Shaping a nanobody against a DUF2703 domain-containing protein

The surface this nanobody covers is a patch of loops and a short strand, bordered by a helix, on a DUF2703 domain-containing protein from the Terrabacteria group. Much of the patch is nonpolar, with charged side chains around it. All structures and outcomes here are computed rather than measured, with effects on binding read from models of the complex.

Target sequence: MEITFLYFEDCPSHEEALDRLREVLQEEGIESSIEMIRVETVEQAQDHCFVGSPTILVDGQDIISPSAGTRYGLACRVYALEDGRISPLPSREMIRRALRSALDHAHE

Starting nanobody: QLQLVESGGGLVQAGGSLRLSCTASGSTYLMGWFRQGPGKEREFVAVIAVIDGTTYYVDSVKGRFTISRDNAKNTLYLQMNSLKSEDTAVYYCAAITPSDLDRMYWGKGTRVTVSS

Modelled complex:
Amino acid sequence: MEITFLYFEDCPSHEEALDRLREVLQEEGIESSIEMIRVETVEQAQDHCFVGSPTILVDGQDIISPSAGTRYGLACRVYALEDGRISPLPSREMIRRALRSALDHAHE
Amino acid sequence: QLQLVESGGGLVQAGGSLRLSCTASGSTYLMGWFRQGPGKEREFVAVIAVIDGTTYYVDSVKGRFTISRDNAKNTLYLQMNSLKSEDTAVYYCAAITPSDLDRMYWGKGTRVTVSS
Repeated sequence: MEITFLYFEDCPSHEEALDRLREVLQEEGIESSIEMIRVETVEQAQDHCFVGSPTILVDGQDIISPSAGTRYGLACRVYALEDGRISPLPSREMIRRALRSALDHAHE
Repeated sequence: QLQLVESGGGLVQAGGSLRLSCTASGSTYLMGWFRQGPGKEREFVAVIAVIDGTTYYVDSVKGRFTISRDNAKNTLYLQMNSLKSEDTAVYYCAAITPSDLDRMYWGKGTRVTVSS
């Protein structure tokens, strides 16, 4: 399992999002390391298909599929939560579901 | 406690326009608009990230609604053009503060009625 955390320093939510990712990994008993990518330029954002900060990839797949037509760039990302709220952070359940889905594929 | 006060709701004919305003009493990280139509759950409409001005919209309002913010006045706007009867709802201002990213604050709402 490969876990990648992409962020843009100017969007401060990435610190709490990273803490949340680490907490969920520990809760799930997953000992994978996290590849940290600091996105600093528009070129880097294009190269990484970066839709905004923070972004979490599990086995190269975004934990929440971006909307069609979402542009790559240096932006603060917004997540639509299942309870109808909007958040600058992915929820623990979004993260947990993605990690568990990747574990299920590893057993196949 | 962050306070949010909306204004600008009213009755308008289909195809018309309205501009909603929301003034926040303190610092915000995200500000946005939600709406609740008759017999429906509250739904996301638009949000703006305060730091960089990045905006997101629900598909049904793209091209018709524009969210914006006046940083000096700490005021959020929603310009609603080409209004349809399905846009009839109570519109709520919502915000997240930098000090608590898990808590969403809500205004009392402003009513928008679009007549056919």

Numbering runs sequentially along each chain and follows no antibody scheme. In the starting model, binder Leu30, Phe34, Phe44 and Val47 together cover target Val78 and Ile86 through Pro88. Binder Asp52 and Tyr56 hydrogen-bond to the backbone of target Cys76, while binder Leu101 and Asp102 face the helix. Every change is made in the binder, and each mutant is built on, and compared with, the best design so far.

What happens on changing tyrosine 29 to threonine and tyrosine 56 to asparagine? Tyr29 rests on target Pro12, Ser13 and Pro88, while Tyr56 bonds to Cys76 and lies against Val78. Predicted affinity is lower, and the model cannot place the binder reliably. The short polar replacements probably cannot cover the surface that the two rings reach.

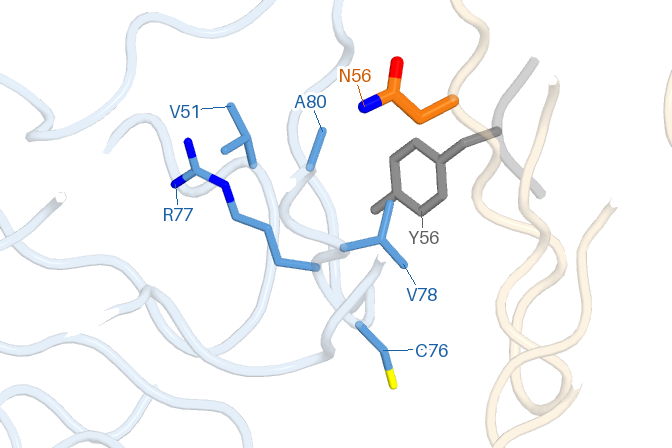
Tyrosine 56 to asparagine near target Cys76 and Val78, with the old side chain gray, the new one orange and target residues blue. Here and below, any dashes link polar atoms that lie close in one sampled model; the text follows the consensus of the predictions, so the two can differ.

How does the design respond to isoleucine 96 to glutamine with aspartate 102 to asparagine? Ile96 grazes target Ile86, Ser87 and Pro88. Asp102 forms a salt bridge with target Arg20 and a backbone hydrogen bond with Arg85, near the like-charged Glu16. The mutant comes out far behind in the prediction, with no dependable binding position. Lost charge pairing or added polarity beside a nonpolar patch could be responsible.

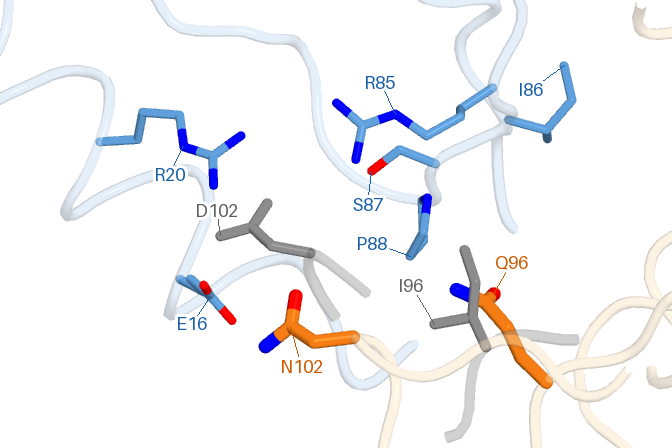
Aspartate 102 to asparagine and isoleucine 96 to glutamine, with target Glu16, Arg20 and Arg85 through Pro88.

What about isoleucine 96 to proline and aspartate 102 to alanine, altering the same light contacts and salt bridge? This pair is predicted to impair binding severely, and the arrangement of the complex is uncertain. Alanine cannot pair with target Arg20, and proline may distort the binder's backbone.

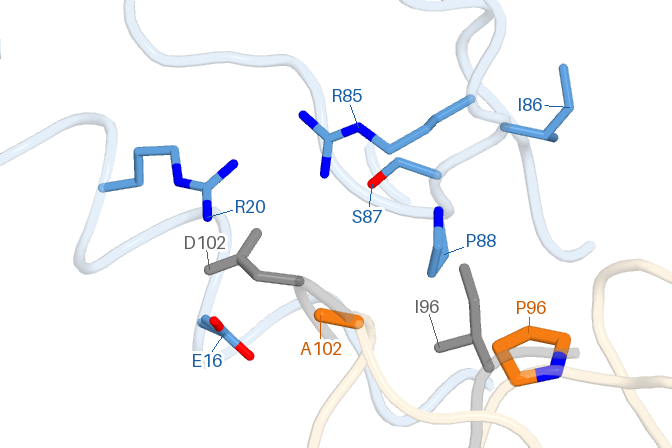
Aspartate 102 to alanine and isoleucine 96 to proline, with target Arg20, Arg85 and Ile86.

What follows from serine 99 to arginine and methionine 104 to leucine? Ser99 has no lasting partner, whereas Met104 lies against target Arg85 and Ile86. A much weaker binder is expected, and no trustworthy placement emerges. Branched leucine may fit less well than flexible methionine, though the large, charged arginine could also interfere.

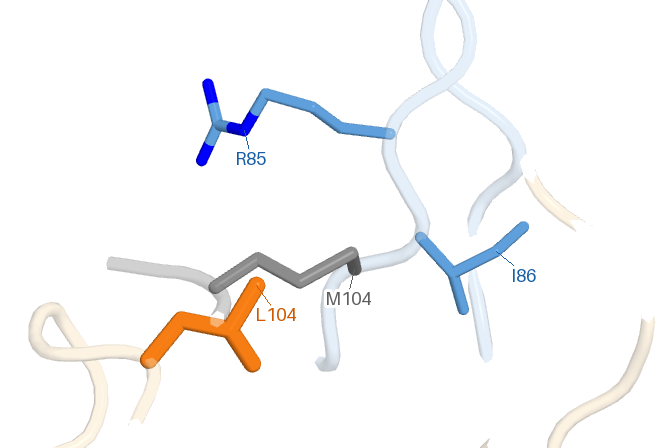
Methionine 104 to leucine beside target Arg85 and Ile86.

How do tyrosine 56 to glutamine and methionine 104 to aspartate fare? The tyrosine meets target Cys76 and Val78, and the methionine meets Arg85 and Ile86. The mutant comes out behind in the prediction, without a reliable interface. Aspartate might in principle pair with target Arg85, but both changes remove nonpolar surface, which plausibly matters more.

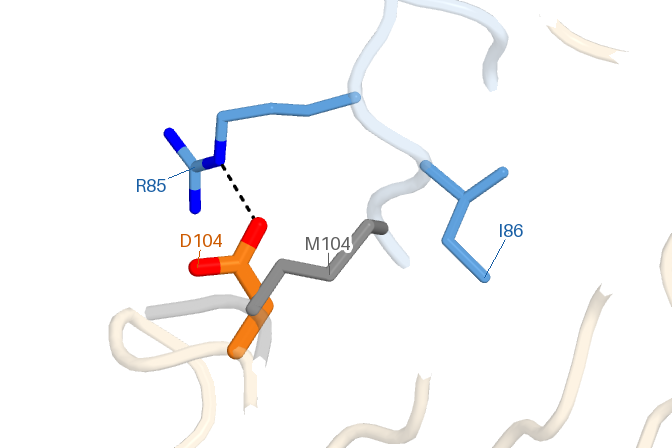
Methionine 104 to aspartate beside target Arg85 and Ile86.

What comes of threonine 54 to phenylalanine with leucine 101 to isoleucine? Thr54 sits on target Ala75, and Leu101 on Ser13, Pro88 and Leu89. Predicted affinity is far lower, and the binder's position is unresolved. A ring may crowd position 54, while isoleucine, branching nearer the backbone than leucine, may fit poorly at 101.

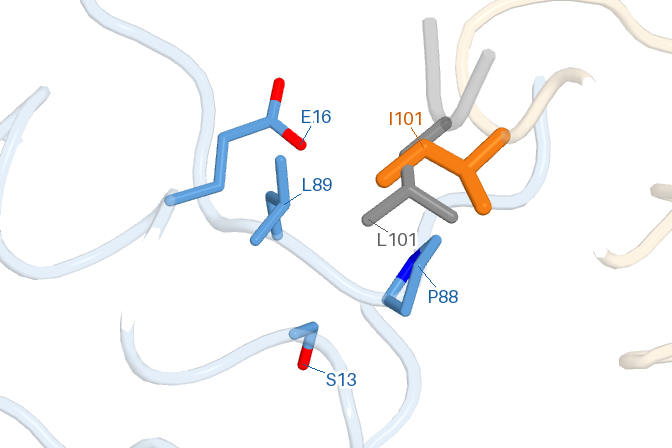
Leucine 101 to isoleucine among target Ser13, Glu16, Pro88 and Leu89.

What if the changes are leucine 101 to tryptophan and aspartate 102 to serine? The leucine touches target Ser13, Pro88 and Leu89, and the aspartate pairs with Arg20. Predicted binding is about the same, so neither change is kept. Trp101 covers target Pro12, Ser13 and Pro88, while Ser102 only brushes Arg85. Either the salt bridge is worth little so near target Glu16, or the larger ring makes up for its loss.

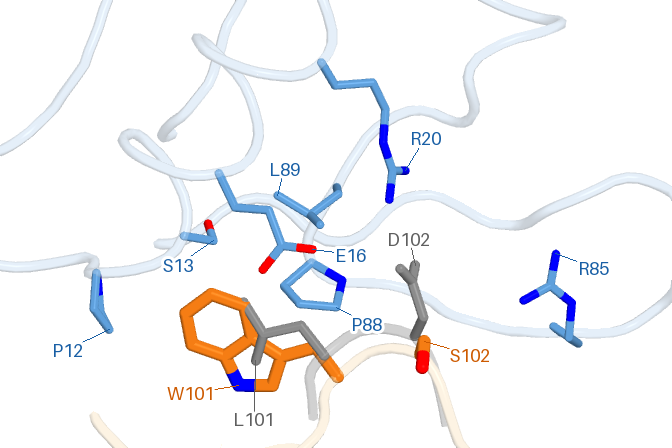
Leucine 101 to tryptophan and aspartate 102 to serine, with target Pro12, Ser13, Arg20, Arg85 and Pro88.

Where do tyrosine 56 to arginine and leucine 101 to valine lead? They replace the ring at target Cys76 and Val78 and the side chain reaching Ser13, Pro88 and Leu89. Together they are predicted to impair binding, leaving no clear docking arrangement. Arginine may be a poor substitute for a ring against target Val78, and the new valine may be too short.

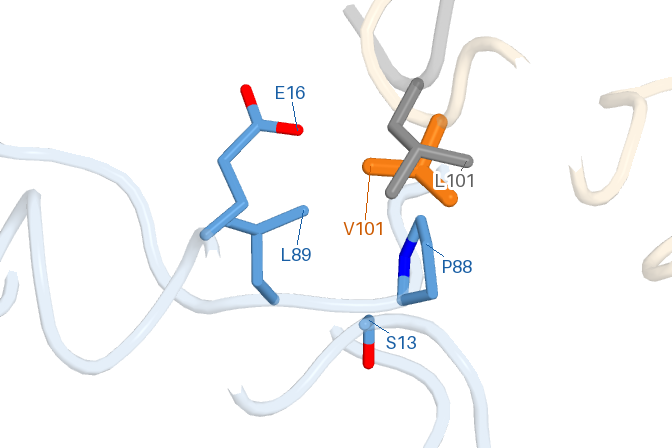
Leucine 101 to valine among target Ser13, Glu16, Pro88 and Leu89.

What is the effect of isoleucine 96 to leucine with aspartate 102 to serine? Ile96 lightly meets target Ile86 through Pro88, and Asp102 pairs with Arg20. This mutant is expected to be a far weaker binder and cannot be placed with confidence. Since Ser102 is tolerated alongside Trp101, suspicion falls on the shape of residue 96, although the tryptophan may have masked a cost of the serine.

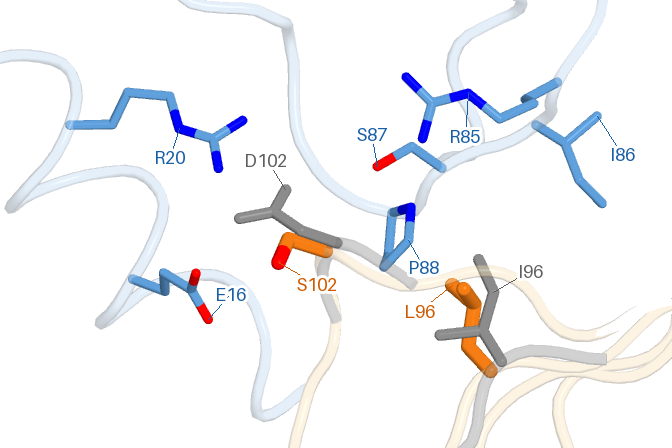
Isoleucine 96 to leucine and aspartate 102 to serine, with target Arg20 and Arg85 through Pro88.

How does isoleucine 51 to glycine combine with aspartate 52 to tyrosine? Ile51 touches target Pro12, and Asp52 bonds to the backbone of Cys76. The mutant comes out roughly level in the prediction and is set aside. Gly51 has no stable contact, but Tyr52 lies against target Phe8, Asp10 and Cys76 and hydrogen-bonds to Asp10. Gains and losses appear to cancel.

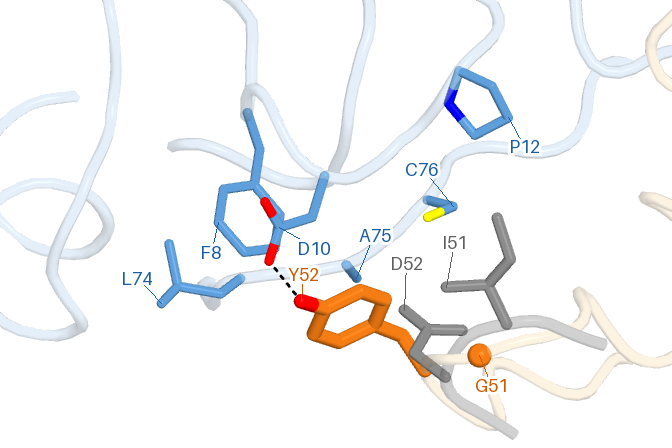
Aspartate 52 to tyrosine and isoleucine 51 to glycine, with target Phe8, Asp10, Pro12 and Cys76.

What do leucine 30 to glutamine and threonine 54 to leucine do? Leu30 rests on target Val78, Ser87 and Pro88, and Thr54 on Ala75. They are predicted to impair binding greatly, and the modelled interface becomes unreliable. An amide probably suits this nonpolar patch poorly, and extra bulk at 54 may add to the cost.

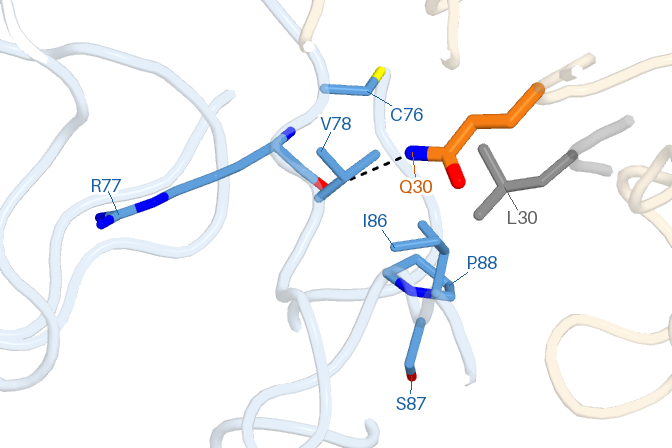
Leucine 30 to glutamine near target Val78, Ser87 and Pro88.

What happens with alanine 49 to phenylalanine and threonine 54 to serine? Ala49 only just reaches target Cys76, while Thr54 sits on Ala75. Predicted affinity is higher, making this the best design so far. Phe49 spreads across target Cys76, Arg77, Val78 and Pro88, and Ser54 skims Ala75 and Cys76. The ring likely fills space that alanine leaves open, even though binder Leu30 loses its packing on the target.

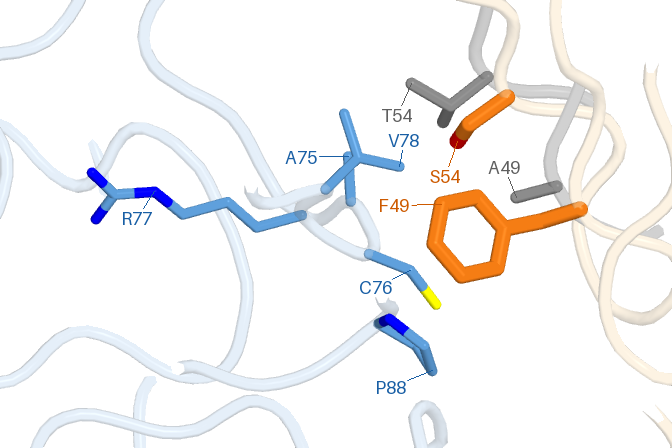
Alanine 49 to phenylalanine and threonine 54 to serine, with target Ala75 through Val78 and Pro88.

How does this new design take tyrosine 29 to valine and methionine 31 to glutamate? Tyr29 covers target Pro12, Ser13 and Pro88, and Met31 has no consistent contact. The mutant comes out ahead in the prediction, and both changes are carried forward. Val29 touches only target Pro12, and Glu31 finds no steady partner. Binder Leu30 now meets target Val78 and Ile86, and binder Phe49 reaches Pro12, although binder Asp52 loses its hydrogen bond. The changed residues' own contacts do not explain the gain; repacking nearby might.

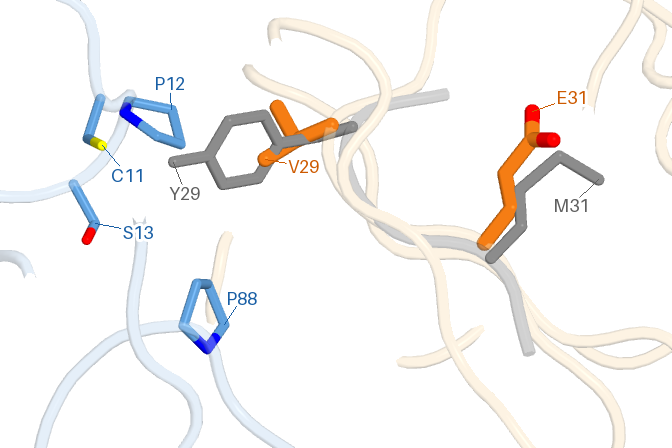
Tyrosine 29 to valine and methionine 31 to glutamate, with target Pro12, Ser13 and Pro88.

What about isoleucine 51 to valine with proline 98 to leucine? Ile51 by now only grazes target Asp10 and Cys76, and Pro98 makes no regular contact. The pair is predicted to improve binding and is kept. Val51 lightly touches target Asp10, Pro12 and Cys76, Leu98 brushes Pro12, and binder Leu30 lets go of Ile86. Such faint contacts explain little, though replacing proline may let the binder's loop settle differently.

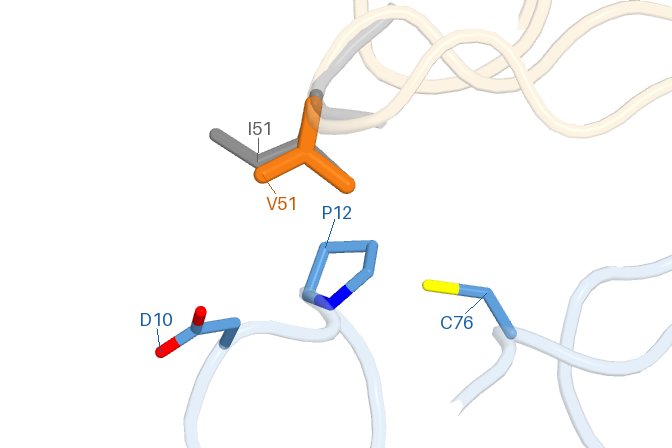
Isoleucine 51 to valine near target Asp10, Pro12 and Cys76.

What results from phenylalanine 49 to methionine and serine 54 to isoleucine? Phe49 spans target Pro12, Cys76, Arg77, Val78 and Pro88, while Ser54 skims Ala75 and Cys76. A weaker binder is expected, so the changes are dropped. Met49 misses target Pro12 and Arg77, and Ile54 touches no more than serine does. Binder Asp52 regains its hydrogen bond, but that seemingly cannot offset the lost ring or the added bulk at 54.

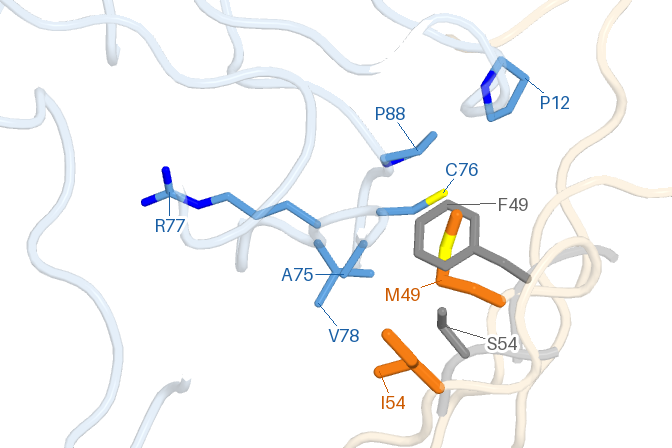
Phenylalanine 49 to methionine and serine 54 to isoleucine, with target Pro12, Ala75 through Val78 and Pro88.

How do leucine 98 to valine and leucine 101 to phenylalanine compare with the best design so far? Leu98 brushes target Pro12, and Leu101 now lies on Ser13, Glu16 and Leu89. Predicted affinity is essentially unchanged, and both leucines stay. Val98 has no steady contact, while Phe101 adds target Pro12 and Pro88. Position 101 seems to have room for a ring, without any clear benefit from one.

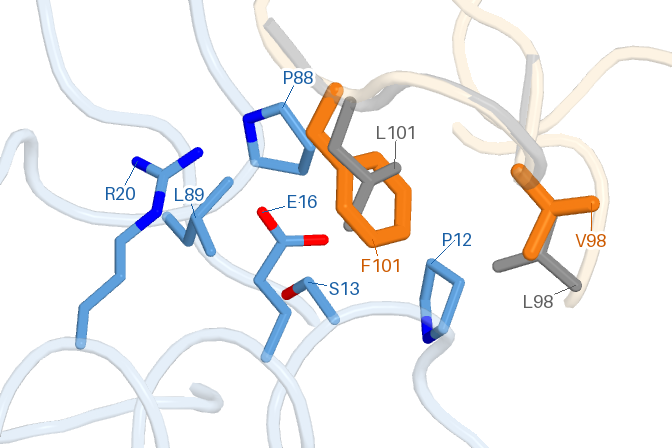
Leucine 101 to phenylalanine and leucine 98 to valine, with target Pro12, Ser13, Glu16, Pro88 and Leu89.

What follows from valine 29 to leucine and methionine 104 to leucine? Val29 touches target Pro12, and Met104 now rests on Arg85 alone. In the prediction, the mutant comes out behind and is not kept. Leu29 adds target Pro88 and Leu104 retains Arg85, so the contacts do not account for the loss. Leu104 also appears in an earlier losing mutant, hinting that methionine fits better.

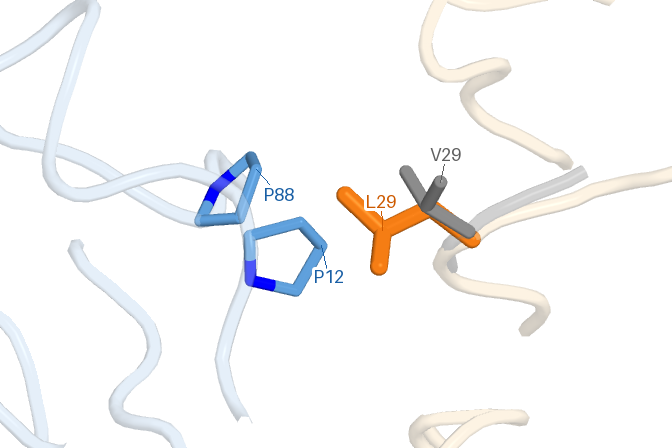
Valine 29 to leucine beside target Pro12 and Pro88.

What comes of valine 29 to tyrosine with serine 54 to glycine? Val29 meets target Pro12, and Ser54 lightly touches Ala75 and Cys76. This mutant is expected to be a stronger binder, and both changes are kept. The restored Tyr29 spans target Pro12 and Pro88, binder Leu30 also gains Pro88, and Gly54 has no lasting contact. Wider coverage of the prolines may help, but an earlier mutant gains while losing this tyrosine, so glycine's small size and flexibility may matter too.

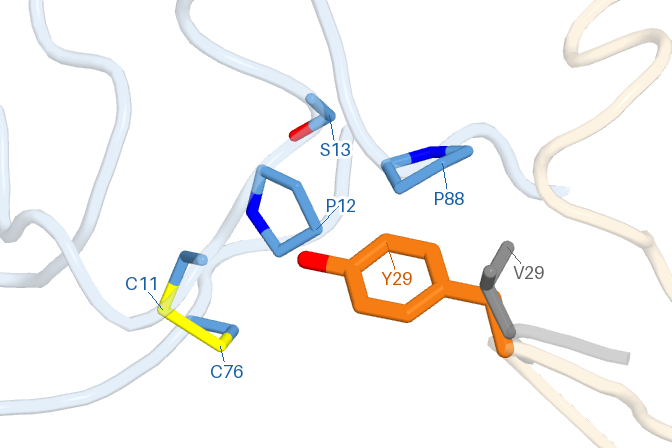
Valine 29 to tyrosine near target Pro12, Ser13 and Pro88.

That mutant is the best design overall, with a confidently modelled interface and far higher predicted affinity than the start. It carries methionine 31 to glutamate, alanine 49 to phenylalanine, isoleucine 51 to valine, threonine 54 to glycine and proline 98 to leucine.

Final nanobody: QLQLVESGGGLVQAGGSLRLSCTASGSTYLEGWFRQGPGKEREFVAVIFVVDGGTYYVDSVKGRFTISRDNAKNTLYLQMNSLKSEDTAVYYCAAITLSDLDRMYWGKGTRVTVSS

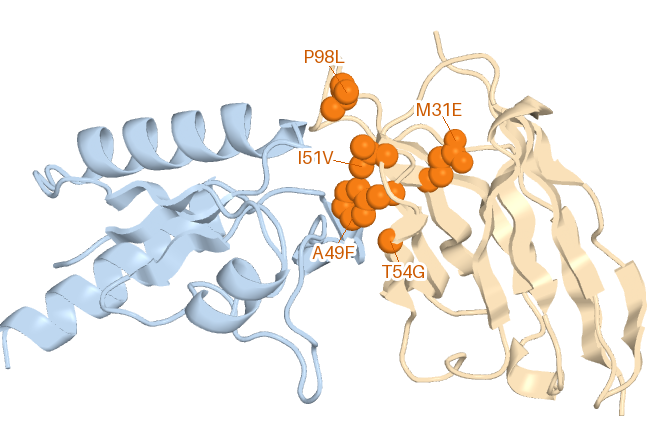
The final complex, with the target pale blue, the binder pale orange and side chains that differ from the start as orange spheres.

Because the changes come in pairs, the preference at any one position is an inference. The predictions favor broad nonpolar coverage of target Pro12, Cys76 through Val78, Ile86 and Pro88. On the binder, that means an aromatic ring at 49, a tyrosine at 56 that both packs and bonds to the target backbone, and a nonpolar residue at 30. Binder Phe34, Phe44 and Val47, never varied, cover target Ile86. Leucine or a ring suits binder position 101, methionine suits 104, and tyrosine or valine can serve at 29, depending on the accompanying changes. The salt bridge from binder Asp102 persists, though it appears dispensable alongside Trp101.

The predictions also favor keeping binder Ile96, despite its light contacts, and a small residue at 54. They argue against bulk at 54, isoleucine or valine at 101, and polar replacements for binder Leu30, Tyr56 or Met104.